Target, an AcrR family transcriptional regulator from Leucobacter: MTERRARRKPGENRARLVQAGLHEFGLYGYQGASTARIAARAEVPQPHVYTNFTGKPELFLACLDEALDRVHTRDTALLAAAELLIYQALATALDPDHGAVIRHRLADVLTPAHRDQIVLAAASRLARGELLGE

Starting binder, a nanobody: QVQLQESGGGLVQAGGSLRLSCAASGSITEIFSMGWYRQAPGKQRELVAHSSSTGIIKYADSVKGRFTISRDNAKNTVYLQMNSLKPEDTAVYYCNAFIIVRGLGARSYWGQGTQVTVSS

The predicted pose of the binder on its target:
């Protein structure tokens, strides 16, 4: 049996992990998501998670920045996941252990009006049962 | 005040190459993401390439495999390497960036545009 996939470009595994993390953190929140499930969704070998990120907190912050980029660009790919992740990040920002970094990043990037817009969009999806397609 | 300055446009034969540059300057806290758009006469402006805040890159389908976006964060500069150019690539190319300015959040800034003309 031949090699199943070609060697990926530099940075491709990191990008796959971030995109998978958008889904997993959006769906389950920080506490409910796991690096193992994210690696599996990304189709990234487990050792490559830790060559790209020191752990779950760094991966989450990278996914938060990607989510913030997508809501500003209005890129419809993964926009629902991005909005849900930001919603989850706002809840996590109340956590005394993780909240300050997240709170500061959200304040640096979002105006209050845009933040409220995102919260409304995410809450509306949850109310309609329009969770991520997994 | 923030300014984006494009350079590198011009006239080139089909099959040729150009490299566009765009440097951001001014009162910048952080450049969040950068990208390139283009607009041909009579058409809407369209995305060409975007480099996200985490380095995820998106290309328009029409340029995949021919164009490469890259960033030099130390110089607040984004590049677009354009290879195998076609007459259909003729357009004004605009740099776009989302830039964090203290107290204002991330805002969209645009360059003045640089003309790329590909002759057959």
């Amino acid at each position: 049996m031949t090699e199943r996939r070609a060697r990926r470009k530099p940075g491709e595994n990191r990008a796959r992990l971030v995109q998978a993390g958008l889904h997993e953190f959006g769906l389950y929140g920080y506490q409910g998501a796991s690096t193992a499930r994210i690696a599996a969704r990304a189709e990234v070998p487990q050792p490559h998670v830790y060559t790209n990120f020191t752990g779950k907190p760094e991966l989450f912050l990278a996914c938060l920045d990607e989510a913030l980029d997508r809501v500003h660009t209005r890129d419809t790919a993964l926009l629902a996941a991005a909005e849900l992740l930001i919603y989850q990040a706002l809840a996590t920002a109340l956590d005394p252990d993780h909240g300050a970094v997240i709170r500061h990043r959200l304040a640096d990037v979002l105006t209050p009006a845009h933040r409220d817009q995102i919260v409304l969009a995410a809450a509306s999806r949850l109310a309609r049962g329009e969770l991520l397609g997994e | 005040q923030v300014q984006l300055q494009e350079s590198g446009g011009g006239l080139v034969q089909a099959g040729g190459s150009l490299r566009l540059s765009c440097a951001a300057s001014g009162s910048i806290t952080e450049i969040f993401s950068m990208g390139w758009y283009r607009q041909a006469p009579g058409k809407q402006r369209e995305l060409v390439a975007h480099s996200s805040s985490t380095g995820i890159i998106k290309y328009a389908d029409s340029v995949k495999g021919r164009f490469t976006i890259s960033r030099d964060n130390a110089k607040n500069t984004v590049y677009l390497q354009m290879n195998s150019l076609k007459p259909e690539d003729t357009a004004v190319y605009y740099c776009n960036a989302f830039i964090i300015v203290r107290g204002l959040g991330a805002r969209s800034y645009w360059g003045q545009g640089t003309q790329v003309t590909v002759s057959s």

The site is mostly helical. The target offers an acidic stretch (D65, E66, D69, and D75 in a loop), a patch formed by A15, V18 and Q19, and another surface around L68, H72, R105, D108 and V109. Residues are numbered sequentially along each chain, not by an antibody scheme.

Nothing here is measured in a lab: every structure and every verdict on binding is a computed prediction. Each mutant is made from the incumbent, the best design so far, and compared with it. Substitutions are always in the binder.

Problem: Does K58R make this binder stickier to the target?

Solution: Yes, it is predicted to be stickier. In CDR2, K58 lies against target D75 and forms a salt bridge with it. Arginine keeps both contacts and adds a salt bridge to target D69 and a hydrogen bond to T73. Its broad guanidinium group can serve several partners at once, which probably outweighs resting against the target's positive R70. K58R is carried forward.

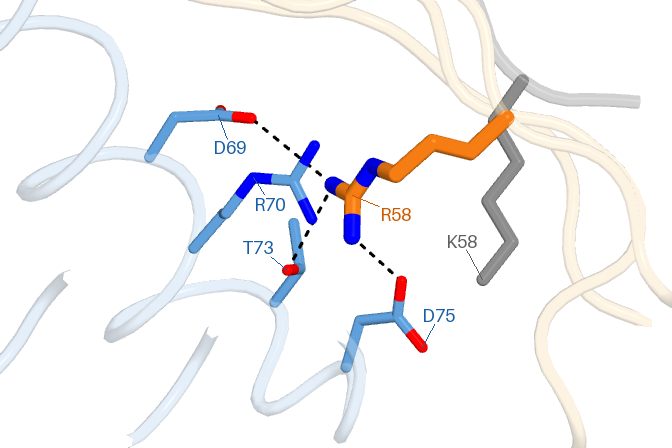
K58R beside target D69, R70, T73 and D75, with the old side chain in gray, the new one in orange and target residues in blue. Dashes in these pictures mark polar contacts in a single prediction; some don't hold up in repeat predictions, and the text doesn't count them.

Problem: Could you tell me whether the F32Y and I100K mutant loses or gains affinity?

Solution: It loses predicted affinity, and the incumbent stays. F32 in CDR1 rests on target D65, L68, D69, R105 and V109. Tyrosine keeps only the last two and hydrogen-bonds to target D108. In CDR3, K100 also reaches D108, making a salt bridge where isoleucine only grazed the target. The new polar contacts may not repay the lost ring packing, though neither substitution is tested alone.

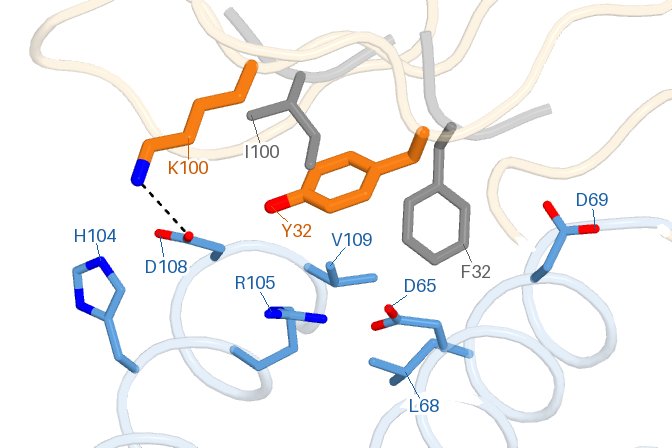
F32Y and I100K near target D65, L68, D69, R105, D108 and V109.

Problem: Rank F32Y with T54S against the incumbent: which binds more strongly?

Solution: The incumbent, by a wide predicted margin. Here Y32 hydrogen-bonds to target D65 and stays on L68 and V109, but leaves D69 and R105. In CDR2, S54 keeps threonine's hydrogen bond to target E66, while its packing shifts from A62 and E66 to V18. These modest changes do not clearly explain so large a drop.

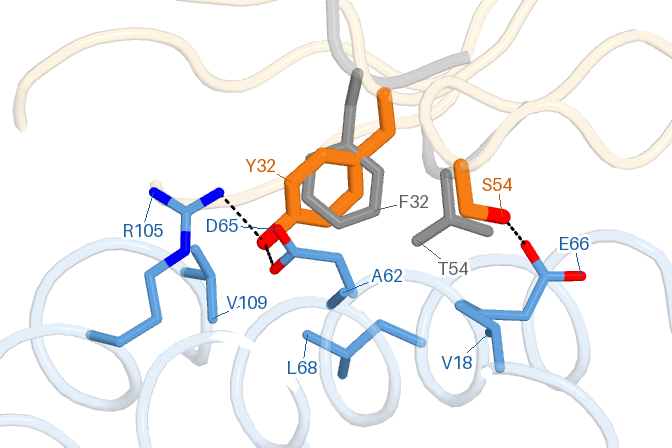
F32Y and T54S near target V18, A62, D65, E66, L68 and V109.

Problem: Is E30Y with F98G expected to increase affinity?

Solution: No, a large decrease is expected. In the incumbent, E30 in CDR1 forms a salt bridge with target R105, and F98 in CDR3 covers target H72 and V109. The mutant cannot be placed reliably on the target, so its contacts are unknown. It gives up a charge and an entire aromatic side chain, and either loss could matter.

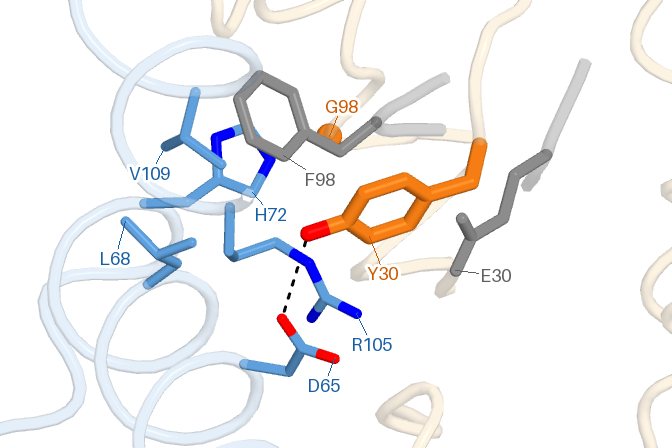
The sites of E30Y and F98G, with target D65, L68, H72, R105 and V109.

Problem: How does the H50Q and I56H mutant stack up against the incumbent?

Solution: Far behind it in predicted binding. Both positions belong to CDR2. H50 hydrogen-bonds to target D69 and lies against T73, while I56 sits among target A15, V18, Q19 and E66. No trustworthy arrangement emerges for the mutant. A polar ring may suit the isoleucine's partly nonpolar patch poorly, but its effect cannot be separated from that of losing H50.

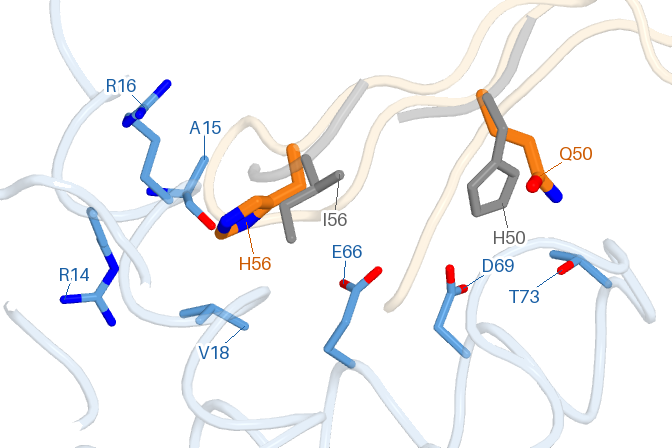
H50Q and I56H laid onto the earlier design's pose, near target A15, V18, E66, D69 and T73.

Problem: Does I56R make the binder stickier?

Solution: No, it is modelled as far less sticky. Arginine abandons target A15, V18 and Q19 for salt bridges with E66 and D75, close to the positive R70. The binder's R58 also loses its bridge to target D69. New salt bridges apparently cannot replace the fit of a branched, nonpolar side chain here.

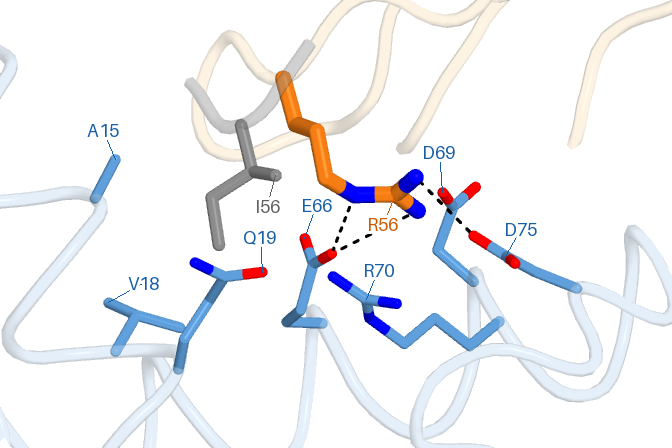
I56R with target A15, V18, Q19, E66, R70 and D75.

Problem: Please tell me whether S33G, T54S and I100K together lose or gain affinity.

Solution: They gain predicted affinity, and all three are carried forward. Glycine gives up the hydrogen bond from CDR1's S33 to target D69. S54 keeps the bond to target E66 and meets V18, and K100 bridges to target D108. Elsewhere, binder N96 gains a hydrogen bond to target H72, and binder F98 shifts from target V109 to L68. No single substitution can take the credit. Both T54S and I100K have lost alongside F32Y, so their company seems to matter.

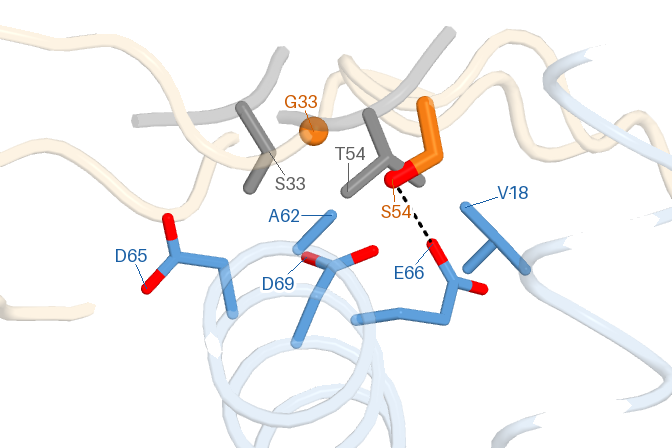
S33G and T54S near target V18, A62, D65, E66 and D69.

Problem: Rank R58T with A97N against the incumbent: which is stronger?

Solution: The incumbent is predicted to bind more strongly. T58 still touches target D75, but a neutral hydrogen bond replaces the salt bridge. In CDR3, A97 only brushes target H72, and N97 finds no lasting partner, while its neighbor N96 loses its bond to H72. Losing the positive charge is a plausible cost, as is disturbing the base of CDR3.

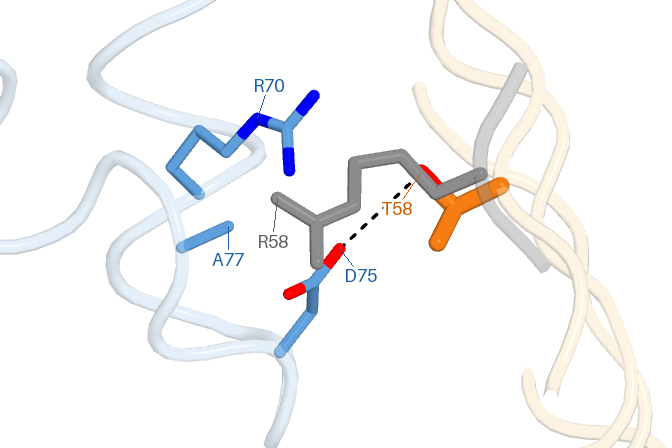
R58T beside target R70, D75 and A77.

Problem: Is E30R expected to raise affinity?

Solution: No, little change is expected, and the incumbent stays. E30 pairs with target R105 but sits near the acidic D65 and D108. Arginine reverses the arrangement, pairing with D65 and sitting near R105. With both charges on this part of the target, the exchange seems to come out even.

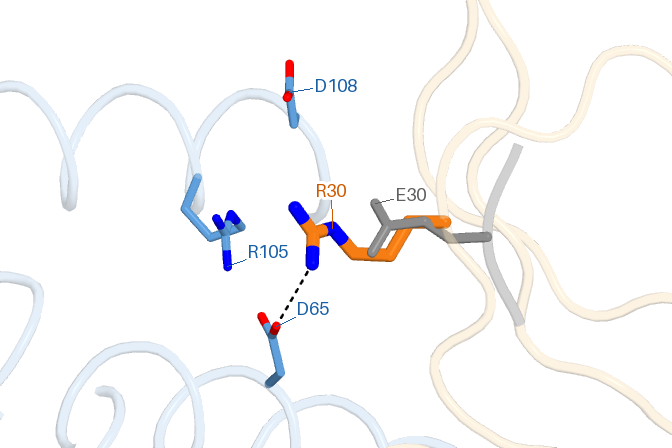
E30R among target D65, R105 and D108.

Problem: How does F32V with S52G compare with the incumbent?

Solution: Its computed binding is far behind. F32 lies on target D65, D69 and V109, whereas the shorter valine only skims the two aspartates. In CDR2, glycine removes the hydroxyl that bonds S52 to target E66, and binder S54 loses its bond to E66 too. Contacts thin out in both loops, and either change could be responsible.

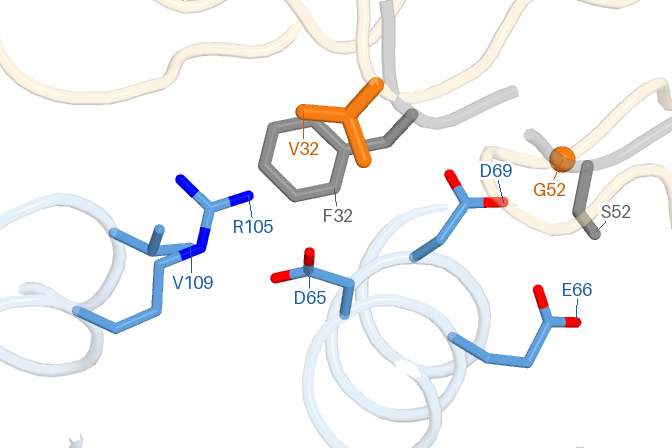
F32V and S52G near target D65, E66, D69, R105 and V109.

Problem: Does A106D make the nanobody stickier?

Solution: No, the prediction is much less sticky. A106 in CDR3 makes a backbone-to-backbone hydrogen bond with target V109, while aspartate holds no stable contact. A negative charge may be unwelcome next to the target's nonpolar V109 and acidic D108. Even a backbone contact can depend on the side chain attached to it.

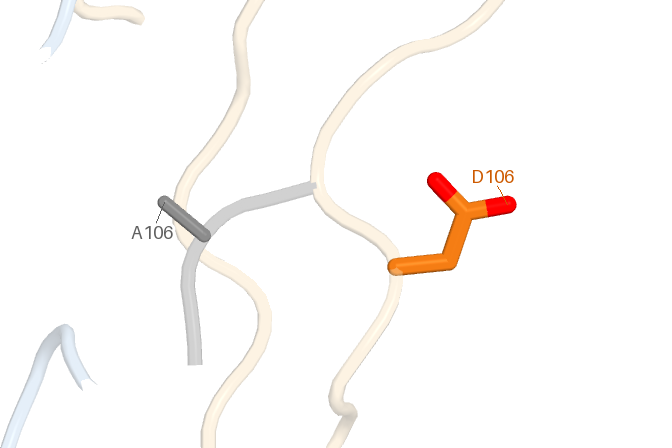
A106D, with the old binder laid onto the new pose and no target residue close enough to draw.

Problem: Could you say whether E30R with F32Y loses or gains affinity?

Solution: It gains predicted affinity and becomes the incumbent. Y32 keeps phenylalanine's contacts with target D65, D69 and V109 and adds L68. R30 trades the salt bridge with target R105 for one with D108, yet lies against R105 despite their shared charge. Since E30R alone is level with the same incumbent, tyrosine appears to help in this setting. Both earlier F32Y mutants keep E30 and lose, so the benefit may depend on R30 or on other changes made since.

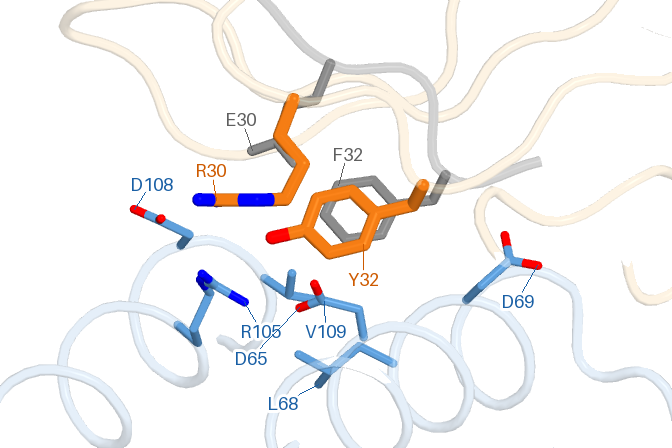
E30R and F32Y near target D65, L68, D69, R105, D108 and V109.

Problem: Rank Y32T against the incumbent: which holds the target more tightly?

Solution: The incumbent is predicted to be far stronger. Tyrosine spans target D65, L68, D69 and V109, while threonine scarcely reaches D69. Binder R30 also comes away from target R105. As with valine, a small branched side chain seems unable to fill the ring's space, and having a hydroxyl does not rescue it.

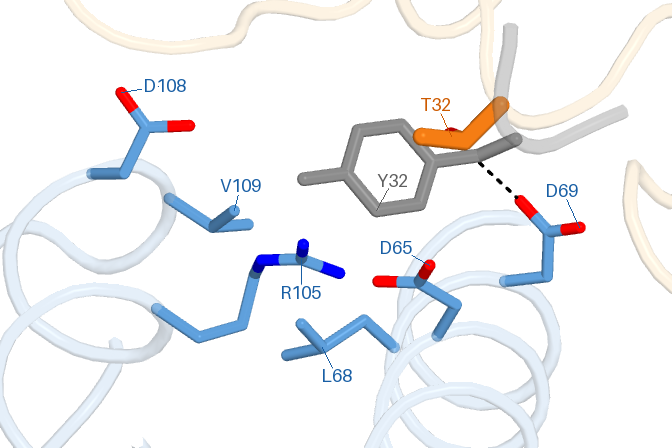
Y32T with target D65, L68, D69, R105 and V109.

Problem: Are Y32Q, S52A and R58K together expected to increase affinity?

Solution: No, a steep decrease is expected. The mutant removes the ring that lies between target D65 and V109, the hydroxyl that bonds to E66, and the guanidinium that engages T73 and D75. Its position on the target is too uncertain for new contacts to be read, and the blame cannot be divided among the three.

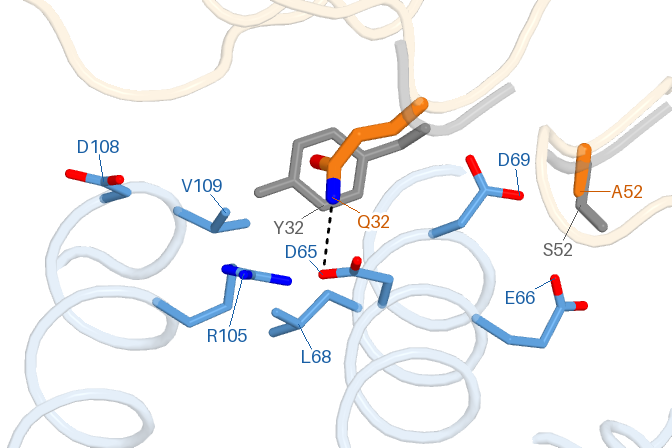
The sites of Y32Q and S52A, with target D65, E66, L68, D69 and V109.

Problem: How does G33S with G105P stack up against the incumbent?

Solution: Ahead of it in predicted binding, so both are carried forward. G33 hardly meets target D69, and the returning serine restores the original hydrogen bond. Position 105 in the binder's CDR3 only grazes target D108, whether glycine or proline. Proline might stiffen the loop usefully, but the contacts do not show this, and neither substitution is isolated.

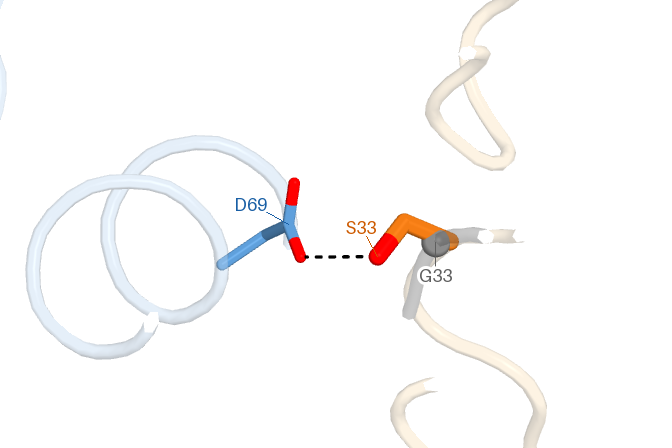
G33S beside target D69.

Problem: Does Y32H make this binder stickier?

Solution: No, it is computed to be far less sticky. In the incumbent, Y32 rests on target D65 and V109, but histidine keeps no consistent contact. Packing also disappears between binder R30 and target R105, and between binder K100 and target D108. A smaller, more polar ring appears insufficient, and position 32 may help seat these other side chains.

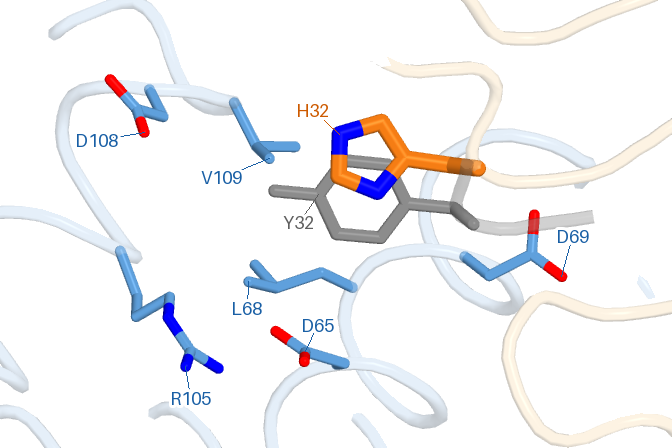
Y32H with target D65, L68, D69, R105, D108 and V109.

Problem: Please tell me whether S33T loses or gains affinity.

Solution: It loses a great deal of predicted affinity. T33 still hydrogen-bonds to target D69 and even adds a bond involving the backbone, but binder H50 loses its own bond to D69. The extra methyl group may disturb the geometry around this shared partner, although the contacts only partly explain the size of the loss.

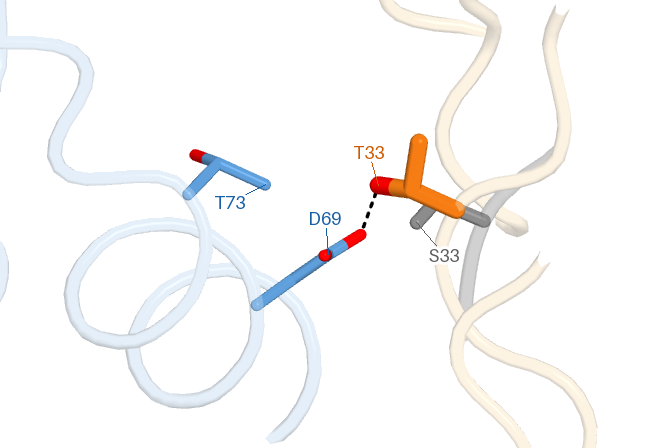
S33T beside target D69 and T73.

The overall best is the incumbent established by G33S and G105P. It differs from the start by E30R, F32Y, T54S, K58R, I100K and G105P, and is predicted to bind far better, with a confidently modelled interface.

Final binder: QVQLQESGGGLVQAGGSLRLSCAASGSITRIYSMGWYRQAPGKQRELVAHSSSSGIIRYADSVKGRFTISRDNAKNTVYLQMNSLKPEDTAVYYCNAFIKVRGLPARSYWGQGTQVTVSS

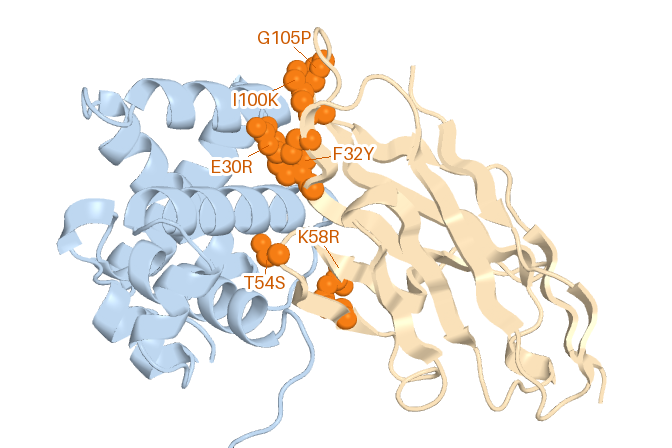
The whole final complex, with the target in pale blue, the binder in pale orange and side chains that differ from the start as orange spheres.

Against this target, the predictions favor nonpolar packing combined with hydrogen-bond donors and positive charges facing the acidic residues. Binder position 32 prefers a large aromatic ring against target D65 and V109: phenylalanine serves, and tyrosine comes out ahead in a background containing R30. Binder I56 suits the target's A15, V18 and Q19 patch, and binder F98 covers target D69, H72 and V109.

On the polar side, the favored binder offers S33 and H50 to target D69, S52 to target E66, R58 to target D75, and K100 to target D108. Of these, only arginine at 58 is shown to improve the prediction as a single substitution. S54, K100 and P105 arrive in combinations, and H50, S52 and F98 are only ever replaced alongside other residues, so their individual worth is less certain.

The predictions disfavor smaller or more polar replacements for the ring at binder position 32, arginine at 56, threonine at 33 and aspartate at 106, where the backbone meets the target. An added salt bridge or hydrogen bond appears to be a poor trade when it displaces well-fitted packing or a neighbor's bond.